# Mutating a nanobody against a bacterial 10 kDa chaperonin

The target is a bacterial 10 kDa chaperonin, from a family that assists protein folding. The site considered here spans strands, loops and a short helix, and mixes charged side chains with hydrophobic ones.

Target sequence: MLEGKKILPNKILVKRVIIKKDRTDSGIIIPDMAEEVTFVGEVILVGDVPAKLQEPIKIGDRVMYPPRAFQKVRVDDIDYALLNYTDVLLFW

Starting nanobody: QVQLVESGGGLVQAGGSLRLSCAASGFTVSGNVMHWYRQAPGKEREWVAAISVVFGNTHYADSVKGRFTISRDNAKNTVYLQMNSLKPEDTAVYYCNVLVVRRGDYVDDYWGQGTQVTVSS

Folding the sequences together gives this model.
């Protein structure tokens, strides 16, 4: 249970989500979705918002992030990823 | 139609440099996550570098960190990979890739046809 928990400024806590593919036309076989390329997560907690963002990252947003740019955080037997804002590739 | 066209590959001696280009059409490089990948003969494709949308931050595989630089030119809608201090183990076909977010959790990937880089000892 993360209710009432806080994280430091410039950090976000995410839970990894499964990427859904609409199409791929490269003809190249993509490794398993758990591969090293790019992860997508749902934002669960957000530290203080960086002044540089026109629109802040919010709880419930999706973020793309590199698989090696996070610290694993385990709470109540659930694994989360703790990221710096600067490691977010894209959010929506 | 999304297209990615890589260029700039060739034969180079170890220690040398090359700059690869990825010309994009059908989307903007500034609004999408751009990657470089490579595939050596008989090996699996491996990730090399990425440039983010949110701050323009760059990320690299450990094997190329300090030697390769990804960048973009938004006016030309082009992404570059500057490769310095090249080694024979950098020999591979280099691919440009874009991830396009469609709806909610839907993500499509698009790939170029690749450009060959050969590093001789």
């Amino acid at each position: 249970m993360l209710e009432g928990k806080k994280i430091l400024p410039n950090k976000i806590l995410v839970k990894r989500v499964i990427i859904k593919k609409d199409r791929t036309d490269s003809g190249i076989i993509i490794p398993d979705m758990a591969e090293e390329v790019t992860f997508v997560g749902e934002v669960i907690l957000v530290g203080d918002v960086p002044a540089k963002l026109q629109e802040p990252i919010k709880i419930g947003d999706r973020v793309m992030y590199p698989p090696r740019a996070f610290q694993k955080v385990r709470v109540d037997d659930i694994d989360y990823a703790l990221l710096n804002y600067t490691d977010v590739l894209l959010f929506w | 139609q999304v297209q990615l066209v890589e260029s700039g590959g060739g034969l180079v001696q170890a220690g040398g440099s090359l700059r690869l280009s990825c010309a994009a059409s059908g989307f903007t490089v500034s609004g999408n996550v751009m990657h470089w990948y490579r595939q050596a003969p008989g090996k699996e494709r491996e990730w090399v570098a990425a440039i983010s949308v949110v701050f323009g931050n760059t990320h690299y595989a450990d094997s190329v960190k300090g030697r390769f630089t990804i960048s973009r030119d938004n006016a030309k809608n082009t992404v570059y990979l500057q490769m310095n201090s090249l080694k024979p183990e950098d020999t591979a076909v280099y691919y440009c890739n874009v991830l396009v977010v469609r709806r909610g959790d839907y993500v499509d990937d698009y790939w170029g046809q690749g450009t060959q880089v050969t590093v001789s000892s």

Residues are numbered sequentially along each chain, not by an antibody scheme. All structures and outcomes here are computed predictions, plausible but untested by experiment. Each round mutates the incumbent, the best binder so far, in its binding loops (CDR1, CDR2 or CDR3). The starting nanobody has no reliably predicted position on the target.

## Round 1: Asp108His

Problem: What follows when histidine replaces an acidic residue in CDR3?

Solution: Asp108His is predicted to be harmless, but brings no gain. Removing the negative charge leaves the binder's placement uncertain, and the starting design remains the incumbent.

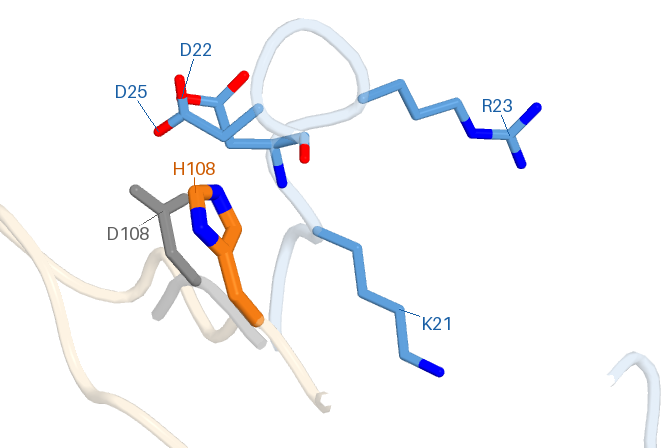
Asp108His, with the old side chain gray, the new one orange, and target Lys21, Asp22, Arg23 and Asp25 blue. Dashes in these pictures mark polar contacts in a single prediction; the text goes by what most predictions agree on, which may be fewer bonds.

## Round 2: Tyr110Trp

Problem: How does a larger aromatic ring at the end of CDR3 fare?

Solution: The prediction for Tyr110Trp is neutral. Tryptophan offers more surface for packing, yet the binder still finds no definite position.

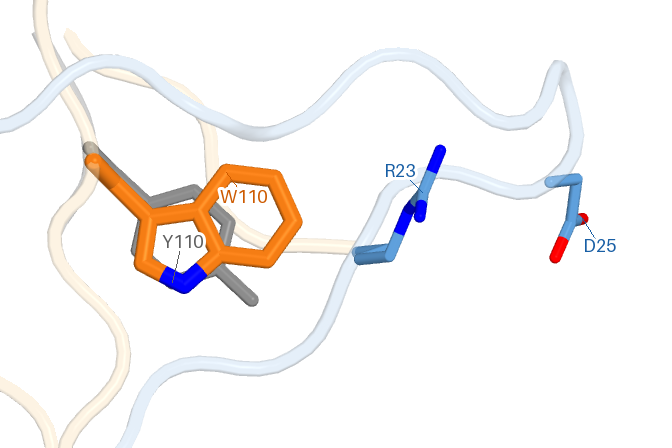
Tyr110Trp, shown with target Arg23 and Asp25.

## Round 3: Val107Met

Problem: CDR3 trades a short, branched valine for a flexible methionine. What is the effect?

Solution: Val107Met comes out as harmless and is not kept. The longer hydrophobic side chain does not resolve where the binder sits.

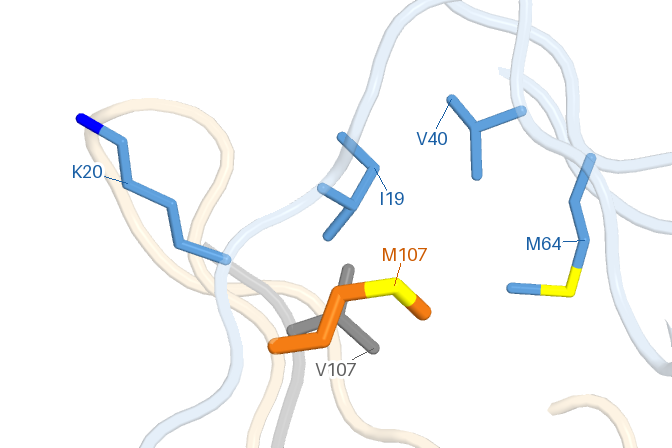
Val107Met, with target Ile19, Lys20, Val40 and Met64.

## Round 4: Val54Trp

Problem: What does a bulky tryptophan do in place of a CDR2 valine?

Solution: No real change is predicted for Val54Trp. Neither version docks convincingly, so there are no dependable contacts to compare.

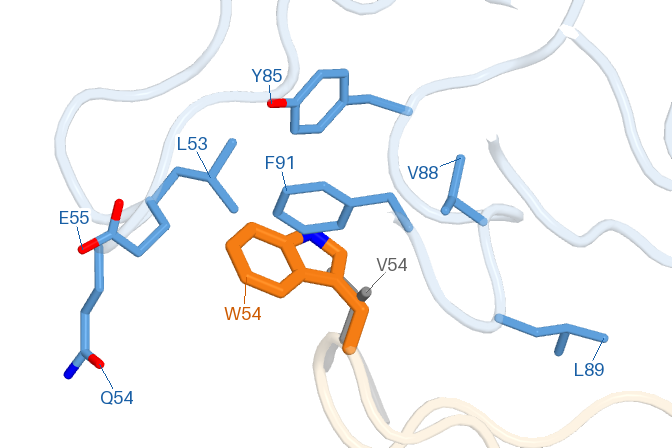
Val54Trp, with target residues including Leu53, Tyr85, Leu89 and Phe91.

## Round 5: Tyr110Phe

Problem: Does it matter if this CDR3 tyrosine loses its hydroxyl?

Solution: Tyr110Phe is predicted to be harmless. The placement is unsettled with or without this hydrogen-bonding group, and the incumbent stays.

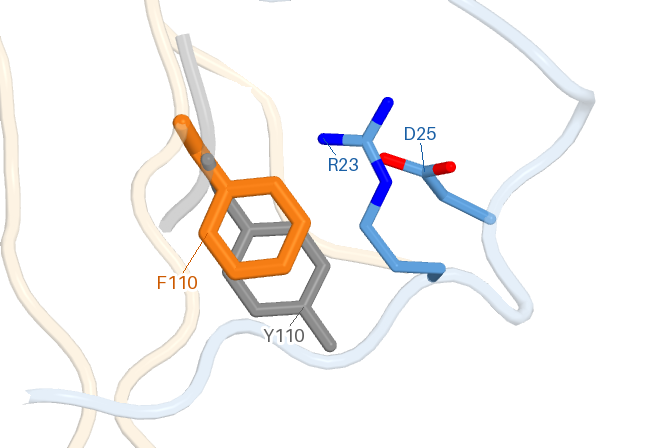
Tyr110Phe, drawn with target Arg23 and Asp25.

## Round 6: Val107Asn and Asp108Asn

Problem: What happens when two neighbouring CDR3 residues both become asparagine?

Solution: Together, Val107Asn and Asp108Asn are predicted to be harmful and are discarded. They remove a hydrophobic side chain and a charge at once, and without a trustworthy pose this round cannot separate the two effects.

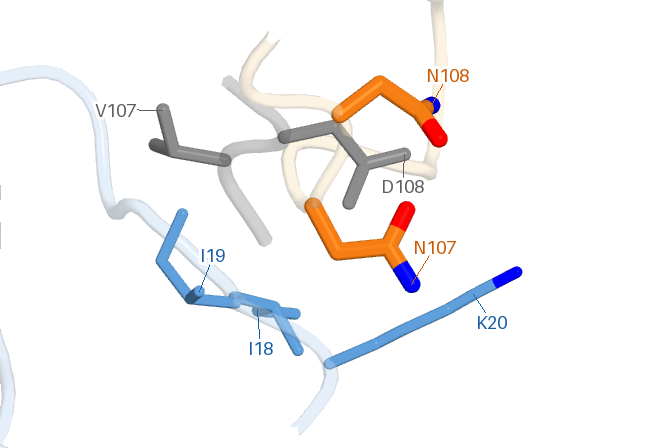
Val107Asn and Asp108Asn, with the old binder laid onto the new pose and target Ile18, Ile19 and Lys20.

## Round 7: Asp108Asn

Problem: How does the same CDR3 acid-to-amide swap behave alone?

Solution: By itself, Asp108Asn appears harmless, though the pose stays uncertain and it is not adopted. This suggests that the previous setback comes from Val107Asn, alone or in combination.

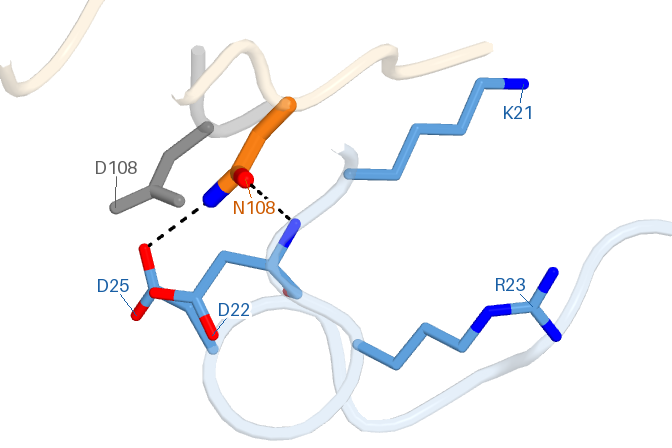
Asp108Asn, with target Lys21, Asp22, Arg23 and Asp25.

## Round 8: Tyr106Glu

Problem: An aromatic ring in CDR3 gives way to an acid. What results?

Solution: Tyr106Glu is predicted to make little difference. Glutamate could in principle pair with a target lysine or arginine, but no clear binding arrangement emerges.

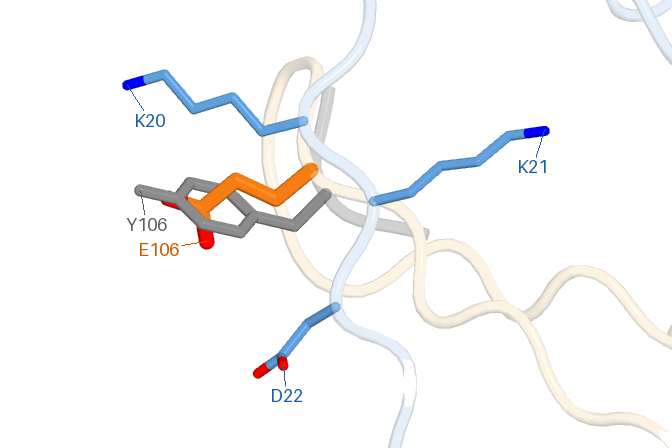
Tyr106Glu, with target Lys20, Lys21 and Asp22.

## Round 9: Gly104Trp

Problem: What comes of replacing the smallest residue with the largest in CDR3?

Solution: A harmful effect is predicted for Gly104Trp, so glycine stays. Tryptophan may crowd the loop or restrict its shape, although neither design is placed well enough to show this.

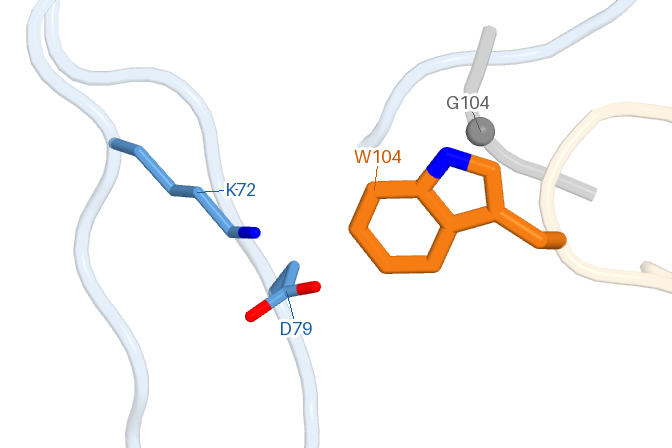
Gly104Trp, with the old binder laid onto the new pose and target Lys72 and Asp79.

## Round 10: Ser52Tyr

Problem: How does CDR2 respond when a serine becomes tyrosine?

Solution: Ser52Tyr is predicted to be harmful and is dropped. Both residues carry a hydroxyl, so the added ring is a plausible cause, but there are no reliable contacts to confirm it.

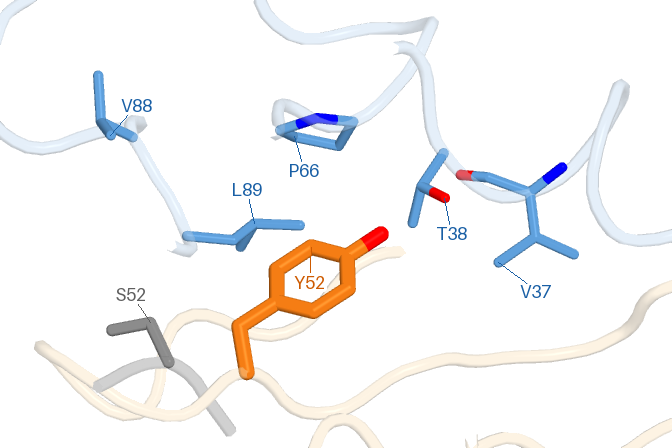
Ser52Tyr, with target Val37, Thr38, Pro66, Val88 and Leu89.

## Round 11: Tyr110His

Problem: What does a smaller, more polar ring do at the end of CDR3?

Solution: Tyr110His looks harmless, as do tryptophan and phenylalanine here. While the pose is unresolved, this position shows no preference among the rings tried.

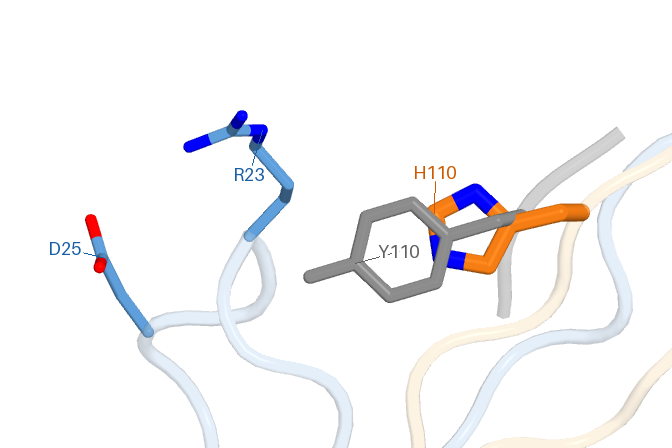
Tyr110His, alongside target Arg23 and Asp25.

## Round 12: Asn57His

Problem: Does exchanging a CDR2 amide for an imidazole ring change anything?

Solution: The predicted effect of Asn57His is neutral. Both side chains can donate and accept hydrogen bonds, and neither gives the binder a settled position.

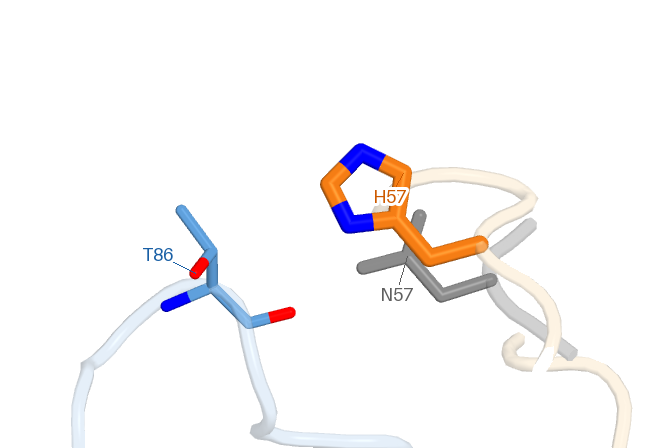
Asn57His, shown with target Thr86.

## Round 13: Arg103Gln

Problem: What happens when CDR3 gives up a positive charge?

Solution: Arg103Gln is predicted to be harmless, without benefit. Docking remains ambiguous, and the starting design is still the incumbent.

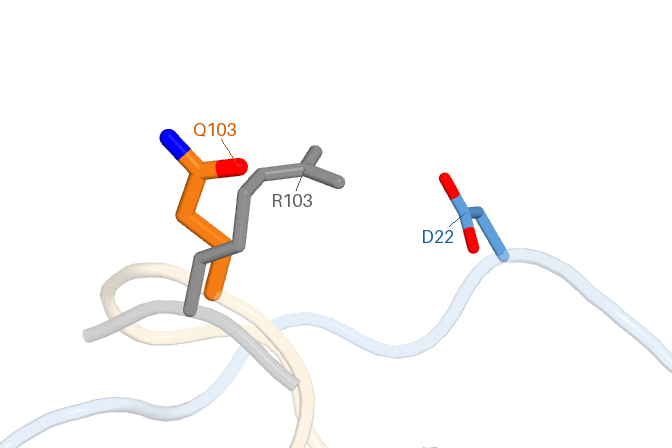
Arg103Gln, shown with target Asp22.

## Round 14: Gly104Arg and Asp109Val

Problem: CDR3 takes an arginine for a glycine and a valine for an aspartate. How does the pair fare?

Solution: Gly104Arg with Asp109Val is predicted to be helpful, and both enter the incumbent. The binder now has a credible pose. Its Arg104 hydrogen-bonds to the backbone of target Gly60, uses its own backbone to bond with target Trp92, and lies against target Arg62 despite their like charges. Binder Val109 only grazes target Lys21 and Arg23.

Given Gly104Trp, position 104 may accept a long, flexible side chain more readily than a rigid ring. Neither new mutation is tested alone, however, so neither can take the credit.

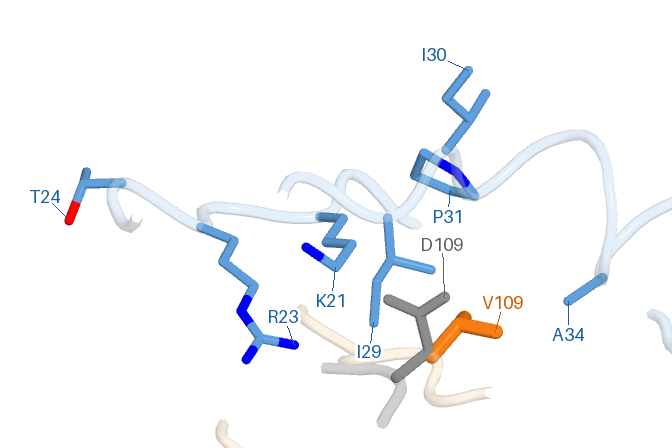
Asp109Val, with target residues including Lys21, Arg23, Thr24 and Ile30.

## Round 15: Tyr106Gln

Problem: What does glutamine do in place of this CDR3 tyrosine?

Solution: Tyr106Gln comes out as harmless in the prediction and is not kept. Tyrosine rests against target Lys20, whereas glutamine hydrogen-bonds to target Asp22. Elsewhere, binder His35 loses its packing against target Thr38. The gain and losses may roughly cancel.

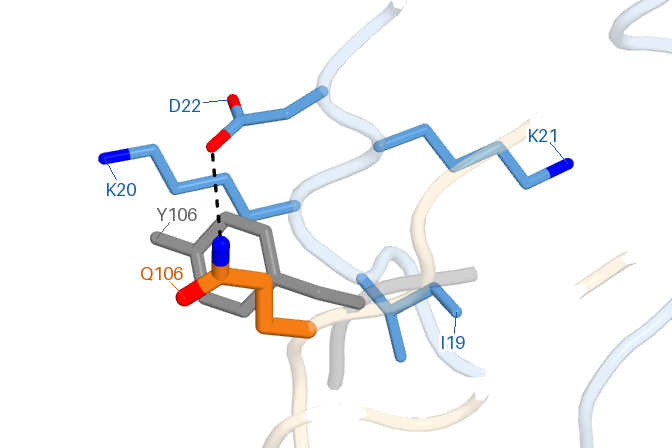
Tyr106Gln, with target Ile19, Lys20, Lys21 and Asp22.

## Round 16: Arg103Lys

Problem: Does it matter which basic residue occupies this CDR3 position?

Solution: Arg103Lys is predicted to be harmless, and arginine stays. Either side chain merely brushes target Trp92, which suggests a peripheral role. Binder Val54 gains packing against target Leu89, with no clear overall benefit.

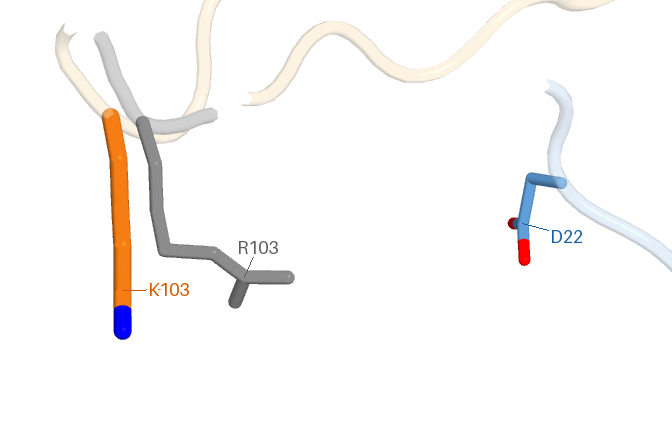
Arg103Lys, drawn with target Asp22.

## Round 17: Phe55Arg and Asp105Val

Problem: A CDR2 aromatic residue becomes charged while a CDR3 acid becomes hydrophobic. What follows?

Solution: Phe55Arg with Asp105Val is predicted to be very harmful and is rejected. In the incumbent, Phe55 nestles against target Lys52, Leu53 and Tyr85, while binder Asp105 forms a salt bridge with target Arg62. The mutant no longer has a dependable pose.

Arginine is probably a poor substitute for a ring on that largely nonpolar surface. Valine cannot form the salt bridge, which may also be offsetting repulsion between binder Arg104 and target Arg62. Either mutation, or both, could be responsible.

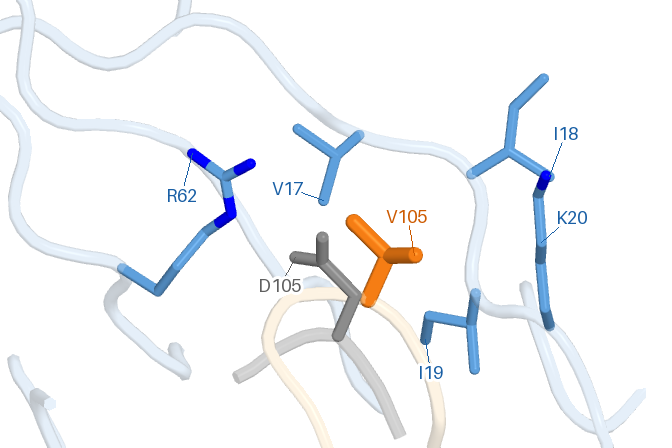
Asp105Val, with target Val17, Ile18, Ile19, Lys20 and Arg62.

## Round 18: His35Glu

Problem: What is the effect of replacing a CDR1 histidine with glutamate?

Solution: His35Glu is predicted to be very helpful and joins the incumbent. Histidine both packs against target Thr38 and hydrogen-bonds to it, while glutamate keeps only a hydrogen bond. Elsewhere, binder Ser52 gains a hydrogen bond to the backbone of target Val88, and binder Val107 now presses against target Met64.

A carboxylate is a good acceptor for a threonine hydroxyl, but the local contacts hardly explain so large a gain. Removing the ring may let the wider interface settle more closely.

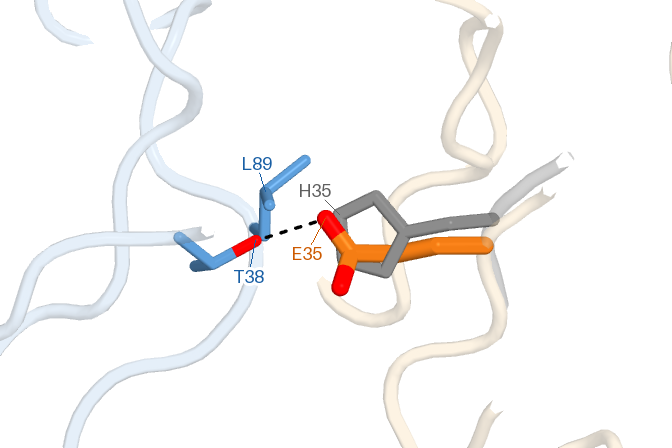
His35Glu, with target Thr38 and Leu89.

## Round 19: Tyr106Gln

Problem: How does this CDR3 mutation fare in the incumbent that carries Glu35?

Solution: This time Tyr106Gln is predicted to be helpful, and it is kept. Tyrosine's packing against target Lys20 is lost, and glutamine only skims target Ile19 and Lys21. Its neighbour Val107, however, now packs against target Lys20 and forms backbone-to-backbone hydrogen bonds with target Ile19 and Lys21. Binder Ala50 loses its packing against target Leu89.

Losing the ring seems to let CDR3 pair with the target like an added strand. The same mutation is neutral in round 15, so its benefit appears to depend on Glu35.

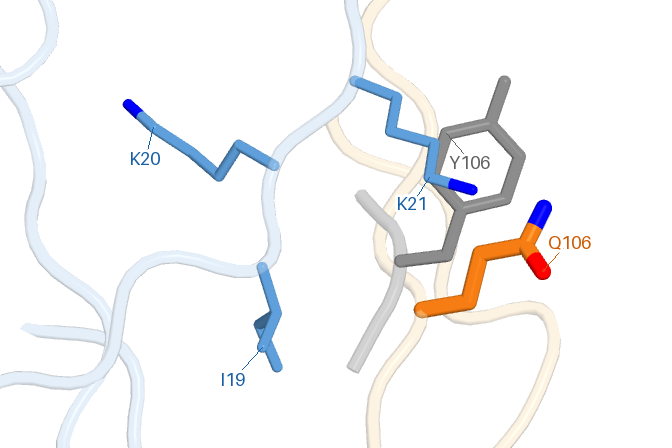
Tyr106Gln, with target Ile19, Lys20 and Lys21.

## The resulting design

The best design carries His35Glu, Gly104Arg, Tyr106Gln and Asp109Val. It is predicted to be far better than the start, with a confidently modelled interface.

Final sequence: QVQLVESGGGLVQAGGSLRLSCAASGFTVSGNVMEWYRQAPGKEREWVAAISVVFGNTHYADSVKGRFTISRDNAKNTVYLQMNSLKPEDTAVYYCNVLVVRRRDQVDVYWGQGTQVTVSS

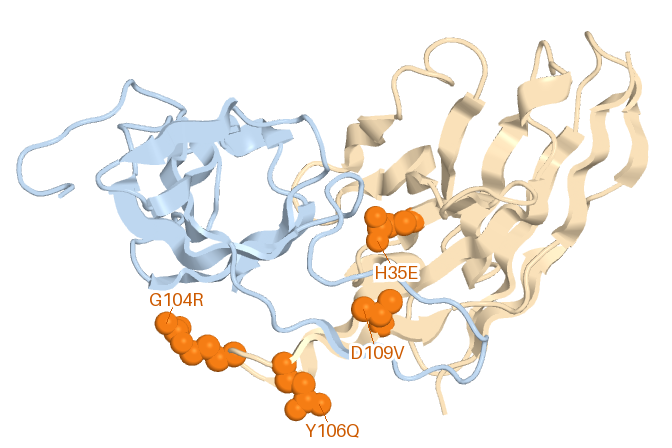
The whole final complex, with the target pale blue, the binder pale orange and the side chains that differ from the start as orange spheres.

## What this target wants from a binder

The predictions favor a CDR3 that pairs with the target's backbone. Binder Val107 and Val109 bond this way along target Ile19, Lys21 and Arg23, and branched hydrophobic side chains suit such an extended strand. Glutamine is preferred to tyrosine at binder position 106 once Glu35 is present.

Nonpolar packing carries much of the remaining modelled interface. Binder Val33, Val53, Val54, Leu99 and Val101 together cover target Met64 and the stretch from Leu89 to Trp92. Binder Phe55 lays its ring against target Leu53 and Tyr85, while framework Trp47 meets target Pro66 and Pro67. Most of these positions are never varied, so their importance is inferred from contacts.

The favored polar groups on the binder are Glu35 facing target Thr38, a small Ser52 reaching the backbone of target Val88, Arg104 reaching the backbone of target Gly60, and an acidic Asp105 beside target Arg62.

The predictions argue against tyrosine at binder position 52, tryptophan at 104 and probably asparagine at 107, though those results come from uncertain poses. Most strongly, they disfavor giving up the Phe55 ring and the Asp105 charge together.